# Mutating an antibody Fv against an Enterococcus YopX protein domain-containing protein

Target sequence: MNKPKFRAWDKINQKMYQVSSIHIEDEYMYLFDKNIYEGEFTRKNEDVILMQYTGLKDDSEEQFEIYEKSIVKVVDNQGDYFIGVVEYFADENYPAFDIHAKYYKGWYFESNVLSEAKQNDTLSIYVIGDIYTTPELLSGVE

Starting Fv, with each chain numbered sequentially: VH: EVQLVQSGPELKKPGASVKVSCKASGYIFSVFNINWVRQAPGQGLEWMGWIDAFLGKITYADDFKGRFVFSLDTSVSTAYLQISSLKAEDTAVYYCERYGFDSNWGQGTLVTVSS VL: DIQVTQSPSSLSASVGDRVTITCITSTDIYKKLNWYQQKPGKVPKLLISGASYLEPGVPSRFSGSGSGTDFTLTISSLQPEDVATYYCLQKYSRQWTFGQGTKVEIK

Predicted structure:
């Protein structure tokens, strides 16, 4: 069973944090911060944007974790690539992490892009940022 | 906004070398490939290859293996095309292009090789 | 190497006409084909990626279709500012190949 894991963009500090705990009834969470004595601090749910770990790591030597709103570079064995954003598609009645087709125009995927990138040995996937920390990676998208 | 600014026109003799620069701004230089494209006077577009600093990989089109060398200086967000042993048939406009979500072209660098 | 045959090599049409340009490839490239516009004295501009995706800021009179080996760029109602040379680019193999170009003029 995959262990749930989250990160949060703190709108107040304008910074990404790992989530220590989520308090559902009281609508707040603890964010991890190694740079303070307590090691964590609180934020109201309305002051953050919560992102779930997909359960997948990228193909870099570091094996970066792939989250919701991660910006990824997908490269084929011919050297062509696309850059896309990892999203959760429940609002479209598709309860999966995937990449919207607008990012991989002309590429063929039978089903889920993240799954095929990890399973197909002619593809590699790399985390290059996320839409909150590095929005400039998406210059020219619209 | 994404911009690619290339070095100015070059007039060279056969046998000389030239280094065309392509300075990028408005995006994270190291995560997108730079393509090089040649257009001889009155002719169509010709893909020369690409360079990817993120993966440390260069691909040359077959007709451009040898005398054509791509390089990068990520500290100044600049791509380079070096052409050695220039021939008259190398006379062309050389473009750099960044592609990703969209396509952005440099203004082109005319290289003229004349005896 | 994948051969790319673009046709016609030139055409002349009136303002308002429907214009069709084709690219045929020697092998199946799925949808890995782009269309570029180069106006006289200007740098190339990407119009269509992935055979049919209209790039942002490109007028809706431009459209692309096809997959496999037969691809079409269509201008539904030709305008004076559409005078240009149009190129397709196949991106399936590591030897990416432009078509020879189609010069579009106004009668």
């Amino acid at each position: 069973m995959n262990k749930p894991k989250f990160r949060a963009w703190d709108k107040i500090n304008q910074k990404m944090y790992q989530v220590s705990s989520i308090h559902i009834e009281d609508e707040y969470m603890y964010l991890f911060d190694k740079n303070i004595y307590e090691g964590e601090f609180t934020r109201k749910n309305e002051d953050v944007i919560l992102m779930q770990y997909t359960g997948l790591k990228d193909d870099s030597e570091e094996q970066f974790e792939i989250y919701e709103k991660s910006i990824v570079k997908v490269v084929d064995n011919q050297g062509d690539y696309f850059i896309g954003v990892v999203e959760y598609f429940a609002d479209e009645n598709y309860p999966a992490f995937d990449i919207h087709a607008k990012y991989y125009k002309g590429w063929y995927f039978e089903s889920n892009v993240l799954s095929e990138a990890k399973q197909n040995d002619t593809l590699s996937i790399y985390v290059i940022g996320d839409i909150y920390t590095t929005p400039e990676l998406l210059s020219g998208v619209e | 906004e994404v911009q690619l600014v290339q070095s100015g026109p070059e007039l060279k003799k056969p046998g000389a070398s030239v280094k065309v620069s392509c300075k990028a701004s408005g995006y994270i230089f190291s995560v997108f490939n730079i393509n090089w494209v040649r257009q001889a006077p009155g002719q169509g577009l010709e893909w020369m290859g690409w360079i990817d600093a993120f993966l440390g990989k260069i691909t040359y089109a077959d007709d451009f293996k040898g005398r054509f060398v791509f390089s990068l200086d990520t500290s100044v967000s600049t791509a380079y095309l070096q052409i050695s042993s220039l021939k008259a048939e190398d006379t062309a406009v050389y473009y750099c292009e960044r592609y990703g979500f969209d396509s952005n072209w440099g203004q082109g660098t005319l290289v003229t090789v004349s005896s | 190497d994948i051969q790319v045959t673009q046709s016609p090599s030139s055409l002349s049409a009136s303002v308002g006409d429907r214009v069709t340009i084709t690219c045929i490839t020697s092998t199946d490239i799925y949808k890995k084909l782009n269309w570029y516009q180069q106006k006289p004295g200007k740098v190339p501009k990407l119009l269509i990626s992935g055979a049919s995706y209209l790039e942002p800021g490109v007028p809706s009179r431009f459209s692309g279709s096809g997959s496999g080996t037969d691809f079409t760029l269509t201008i539904s109602s030709l305008q004076p500012e559409d005078v240009a040379t149009y190129y397709c680019l196949q991106k399936y193999s590591r030897q990416w190949t432009f078509g020879q170009g189609t010069k579009v003029e106004i009668k």

All structures and effects on binding came from computational prediction, not from measurement.

## Trial 1: heavy K57Y

Heavy K57Y weakened the modelled interaction, so the starting design remained the parent sequence. Neither lysine nor tyrosine at this CDR-H2 position touched the target consistently, and the contacts did not explain the loss.

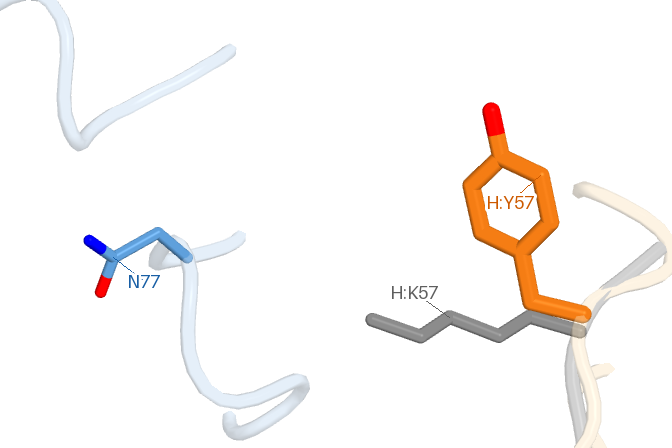
Heavy K57Y near target N77, with the old side chain gray, the new one orange and target residues blue, as in all close-ups. These views use one predicted model apiece and draw its polar contacts as dashes; the description keeps to bonds found in a majority of the models.

## Trial 2: heavy D102H + light K32V

Heavy D102H + light K32V was predicted to impair binding severely, leaving no reliable complex. Heavy D102 in CDR-H3 had only grazed target G140, whereas light K32 in CDR-L1 had formed salt bridges with target D76 and D80 and rested against W107. Valine cannot pair with those acids, a plausible cause, although neither mutation was tested alone.

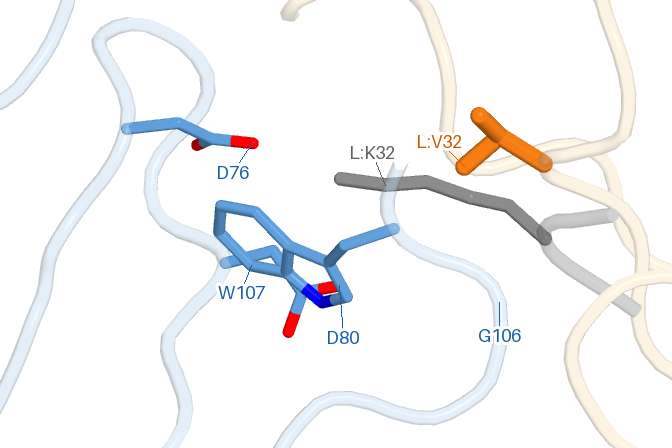
Light K32V with target D76, D80, G106 and W107.

## Trial 3: heavy G100R

With heavy G100R, the modelled interaction got weaker. The CDR-H3 glycine had hardly reached target Y81, while arginine lay against it and hydrogen-bonded to the backbones of Y81 and K105. However, heavy F101 and light E55 lost their bonds to target K105, suggesting that the long, positive side chain displaced useful contacts.

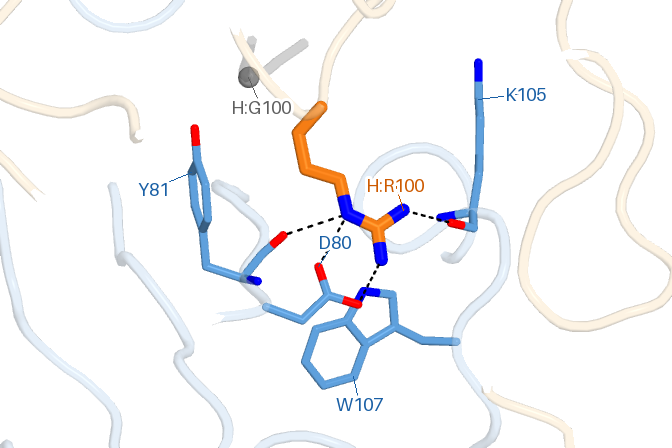
Heavy G100R with target D80, Y81, K105 and W107.

## Trial 4: heavy G100F + light G50A

Heavy G100F + light G50A greatly weakened the modelled interaction, and the Fv could not be placed with confidence. Both glycines had skimmed the target, heavy G100 at Y81 and light G50 in CDR-L2 at K105 and G106. Either site may have lacked room for a larger residue.

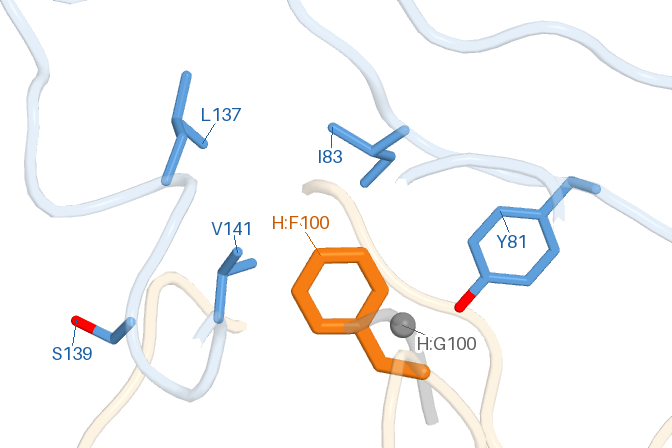
Heavy G100F with target Y81, I83, L137, S139 and V141.

## Trial 5: heavy F101K

Predicted binding fell sharply with heavy F101K, and no dependable binding mode emerged. The CDR-H3 phenylalanine had nestled among target I83, Y103, L138 and V141. Burying a charge in these largely nonpolar surroundings was probably costly.

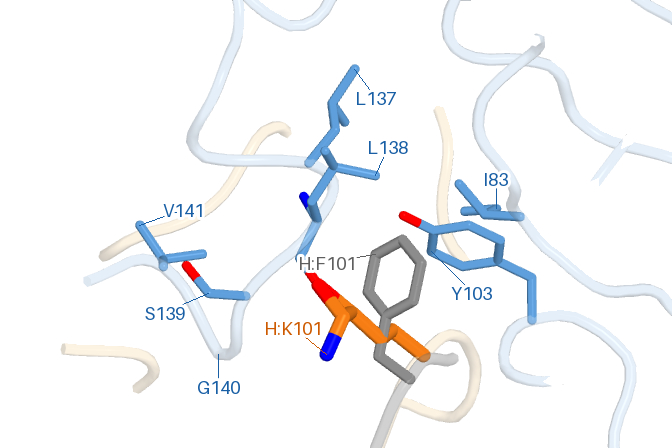
Heavy F101K with target I83, Y103 and L137 through V141.

## Trial 6: heavy G56L + heavy F101N

Heavy G56L + heavy F101N strengthened the modelled interaction and became the parent sequence. Heavy position 56 in CDR-H2 made no lasting target contact before or after. Heavy N101 fitted against target F82, I83 and V141 and added hydrogen bonds to the backbones of I83 and Y103, as a neutral amide is well suited to do. Heavy R98 and light R94 also gained bonds to the target backbone, at G140 and N77 respectively. The contacts pointed to the asparagine, but the mutations were not separated.

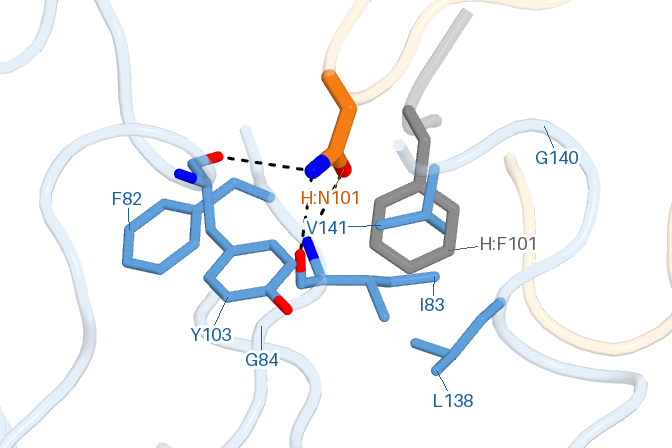
Heavy F101N with target F82, I83, G84, Y103, L138, G140 and V141.

## Trial 7: heavy N101S + light R94H

Heavy N101S + light R94H was predicted to impair binding and was dropped. Serine kept the hydrogen bond to target I83 but lost those to Y103 and K105, along with contact with F82. In CDR-L3, histidine retained the backbone bond to target Q78 but lost arginine's bond to N77. Either shorter side chain could have been responsible.

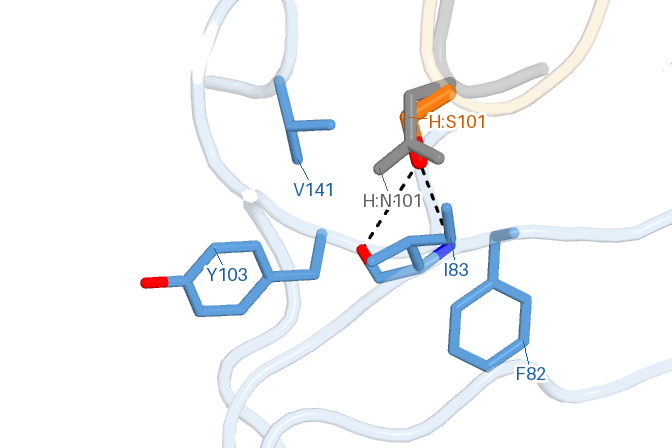
Heavy N101S with target F82, I83, Y103 and V141.

## Trial 8: heavy I28T

Heavy I28T was predicted to improve binding and joined the parent sequence. The CDR-H1 isoleucine had leaned on target E136 and L137. Threonine, also branched but carrying a hydroxyl, kept the L137 contact and hydrogen-bonded to the E136 backbone, which likely explained the gain.

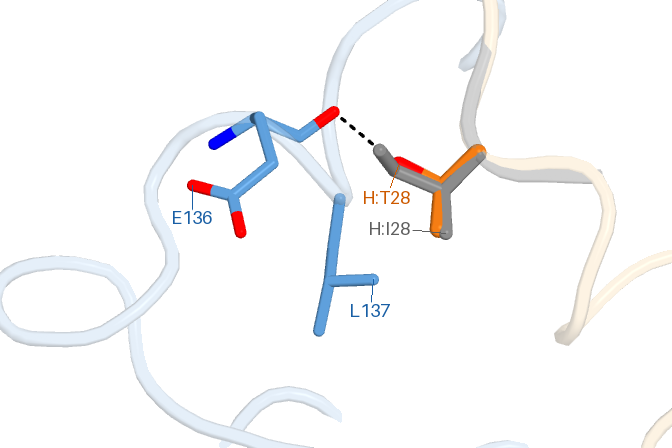
Heavy I28T with target E136 and L137.

## Trial 9: heavy L55M + light Y53D

The modelled interaction became much weaker with heavy L55M + light Y53D. In CDR-H2, methionine still touched target Y126 but lost leucine's contact with V75. In CDR-L2, aspartate stayed against target K105, as tyrosine had, yet formed no salt bridge. Heavy T28 also lost its hydrogen bond, and heavy F32 its contacts with target Y81 and V141, suggesting a wider shift that could not be assigned to one mutation.

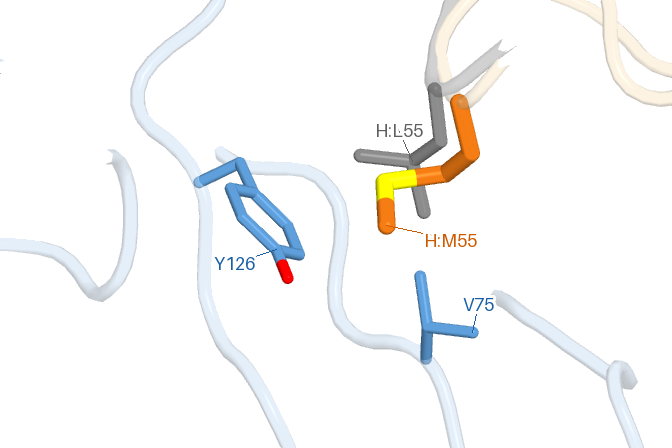
Heavy L55M with target V75 and Y126.

## Trial 10: heavy N101D

Heavy N101D caused a large drop in predicted binding. Aspartate still sat against target F82 and I83 and bonded to the I83 backbone, but the bond to Y103 disappeared, as did that from heavy T28 to target E136. Despite a few gains, including a backbone bond to target K105, swapping a hydrogen-bond donor for a negative charge apparently suited this pocket poorly.

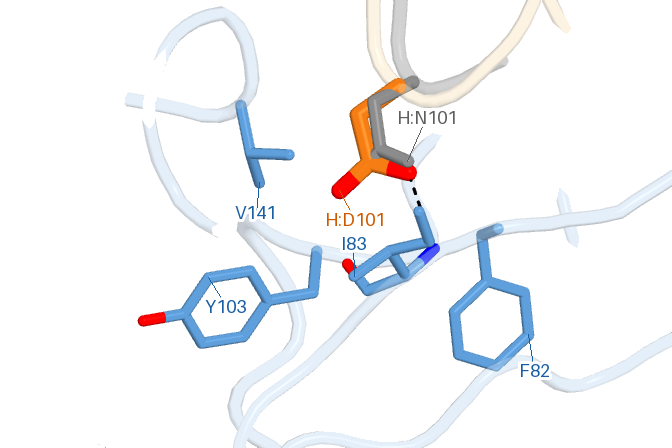
Heavy N101D with target F82, I83, Y103 and V141.

## Trial 11: light S93T

Light S93T left the modelled interaction essentially unchanged and was not kept. Serine and threonine both merely brushed target Q78 from CDR-L3, so the extra methyl group seemed to have little to engage.

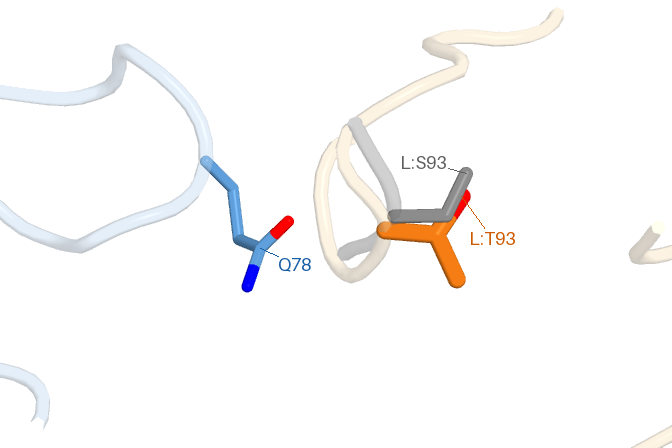
Light S93T with target Q78.

## Trial 12: heavy Y99F + heavy D102S

Heavy Y99F + heavy D102S made the modelled interaction stronger, and both CDR-H3 mutations entered the parent sequence. Phenylalanine preserved the backbone hydrogen bond to target Y81 and added close contact with that residue. Serine, like aspartate, only grazed target G140. Better aromatic packing or the removal of a charge may have helped, but their contributions were not isolated.

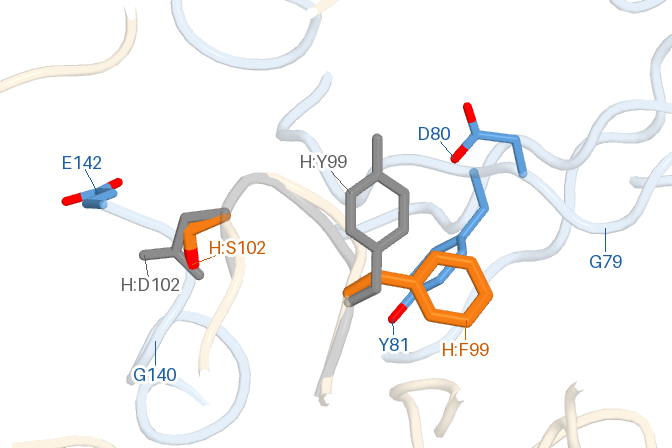
Heavy Y99F + heavy D102S with target G79, D80, Y81, G140 and E142.

## Trial 13: light S93H

Light S93H made no appreciable difference to predicted binding, and serine stayed. Even the larger histidine ring scarcely met target Q78, consistent with a tolerant position at the edge of the interface.

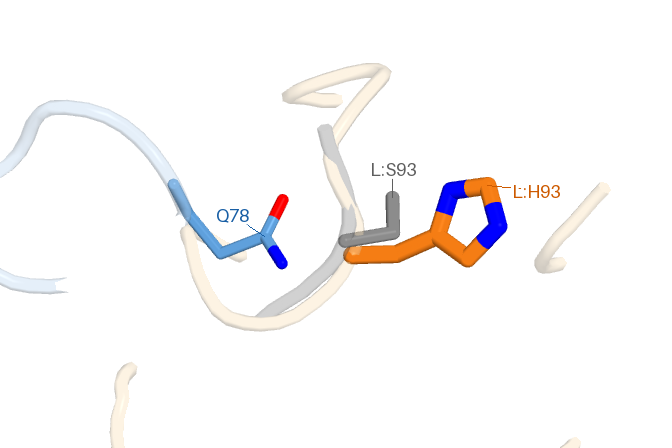
Light S93H with target Q78.

## Trial 14: heavy V31D + heavy F54K

Heavy V31D + heavy F54K was predicted to impair binding badly, with no credible arrangement of the complex. Heavy V31 in CDR-H1 had covered target I83, I128 and L137, and heavy F54 in CDR-H2 had lain against K73, Y126 and I128. Both mutations put charge on a mostly hydrophobic patch, and the new lysine may also have repelled target K73.

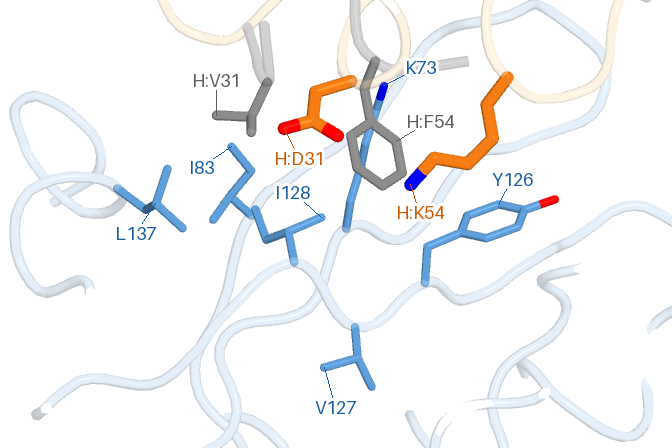
Heavy V31D + heavy F54K with target K73, I83, Y126, V127, I128 and L137.

## Trial 15: heavy G100H + heavy N101Q

Heavy G100H + heavy N101Q gave a far weaker modelled interaction and was discarded. Histidine touched target Y81, F82 and V141 and took over the bond to the I83 backbone. Glutamine left I83 and V141 and bonded to the backbones of target Y103, Y104 and K105. Despite these new contacts, the two larger residues probably forced CDR-H3 into a poorer fit.

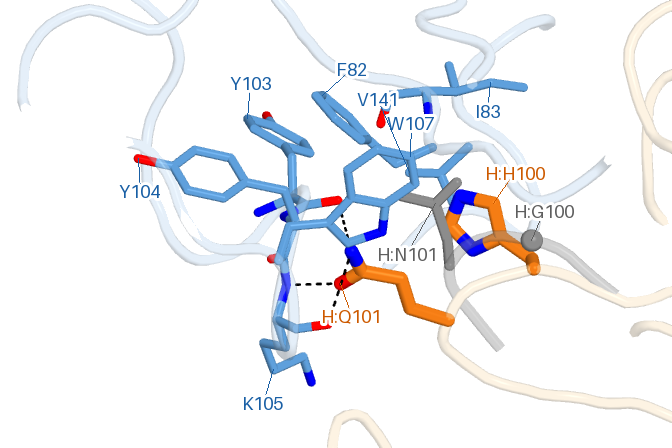
Heavy G100H + heavy N101Q with target F82, I83, Y103, Y104, K105, W107 and V141.

## What the predictions favored

The best design came from trial 12 and carried heavy I28T + G56L + Y99F + F101N + D102S, with the light chain unchanged. Its modelled interface was confident, and its predicted binding was far better than the starting design's.

Final sequence: VH: EVQLVQSGPELKKPGASVKVSCKASGYTFSVFNINWVRQAPGQGLEWMGWIDAFLLKITYADDFKGRFVFSLDTSVSTAYLQISSLKAEDTAVYYCERFGNSSNWGQGTLVTVSS VL: DIQVTQSPSSLSASVGDRVTITCITSTDIYKKLNWYQQKPGKVPKLLISGASYLEPGVPSRFSGSGSGTDFTLTISSLQPEDVATYYCLQKYSRQWTFGQGTKVEIK

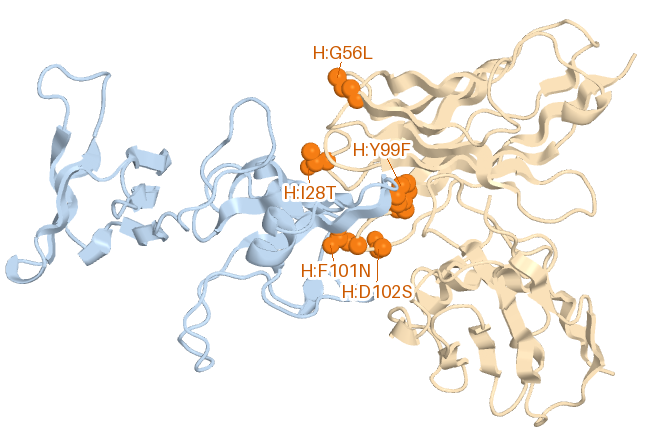
The final complex, with the target pale blue, the binder pale orange and side chains that differ from the start as orange spheres.

The predictions favored nonpolar side chains at heavy 31, 32, 54, 55 and 99, covering target Y81, I83, Y126, I128 and L137. They also favored neutral polar groups that reached the target backbone: heavy T28 at E136, and heavy N101 at I83 and Y103. Charged residues belonged opposite complementary charges, with light K32 and K91 facing target D76 and D80, and heavy D52 facing K73, although none was mutated alone. Light 93 tolerated substitution without benefit.

The changes to avoid were a charge at heavy 101 and bulk in place of heavy G100. On the less certain evidence of paired mutations, the predictions also argued against charging heavy 31 and 54 or removing the lysine at light 32.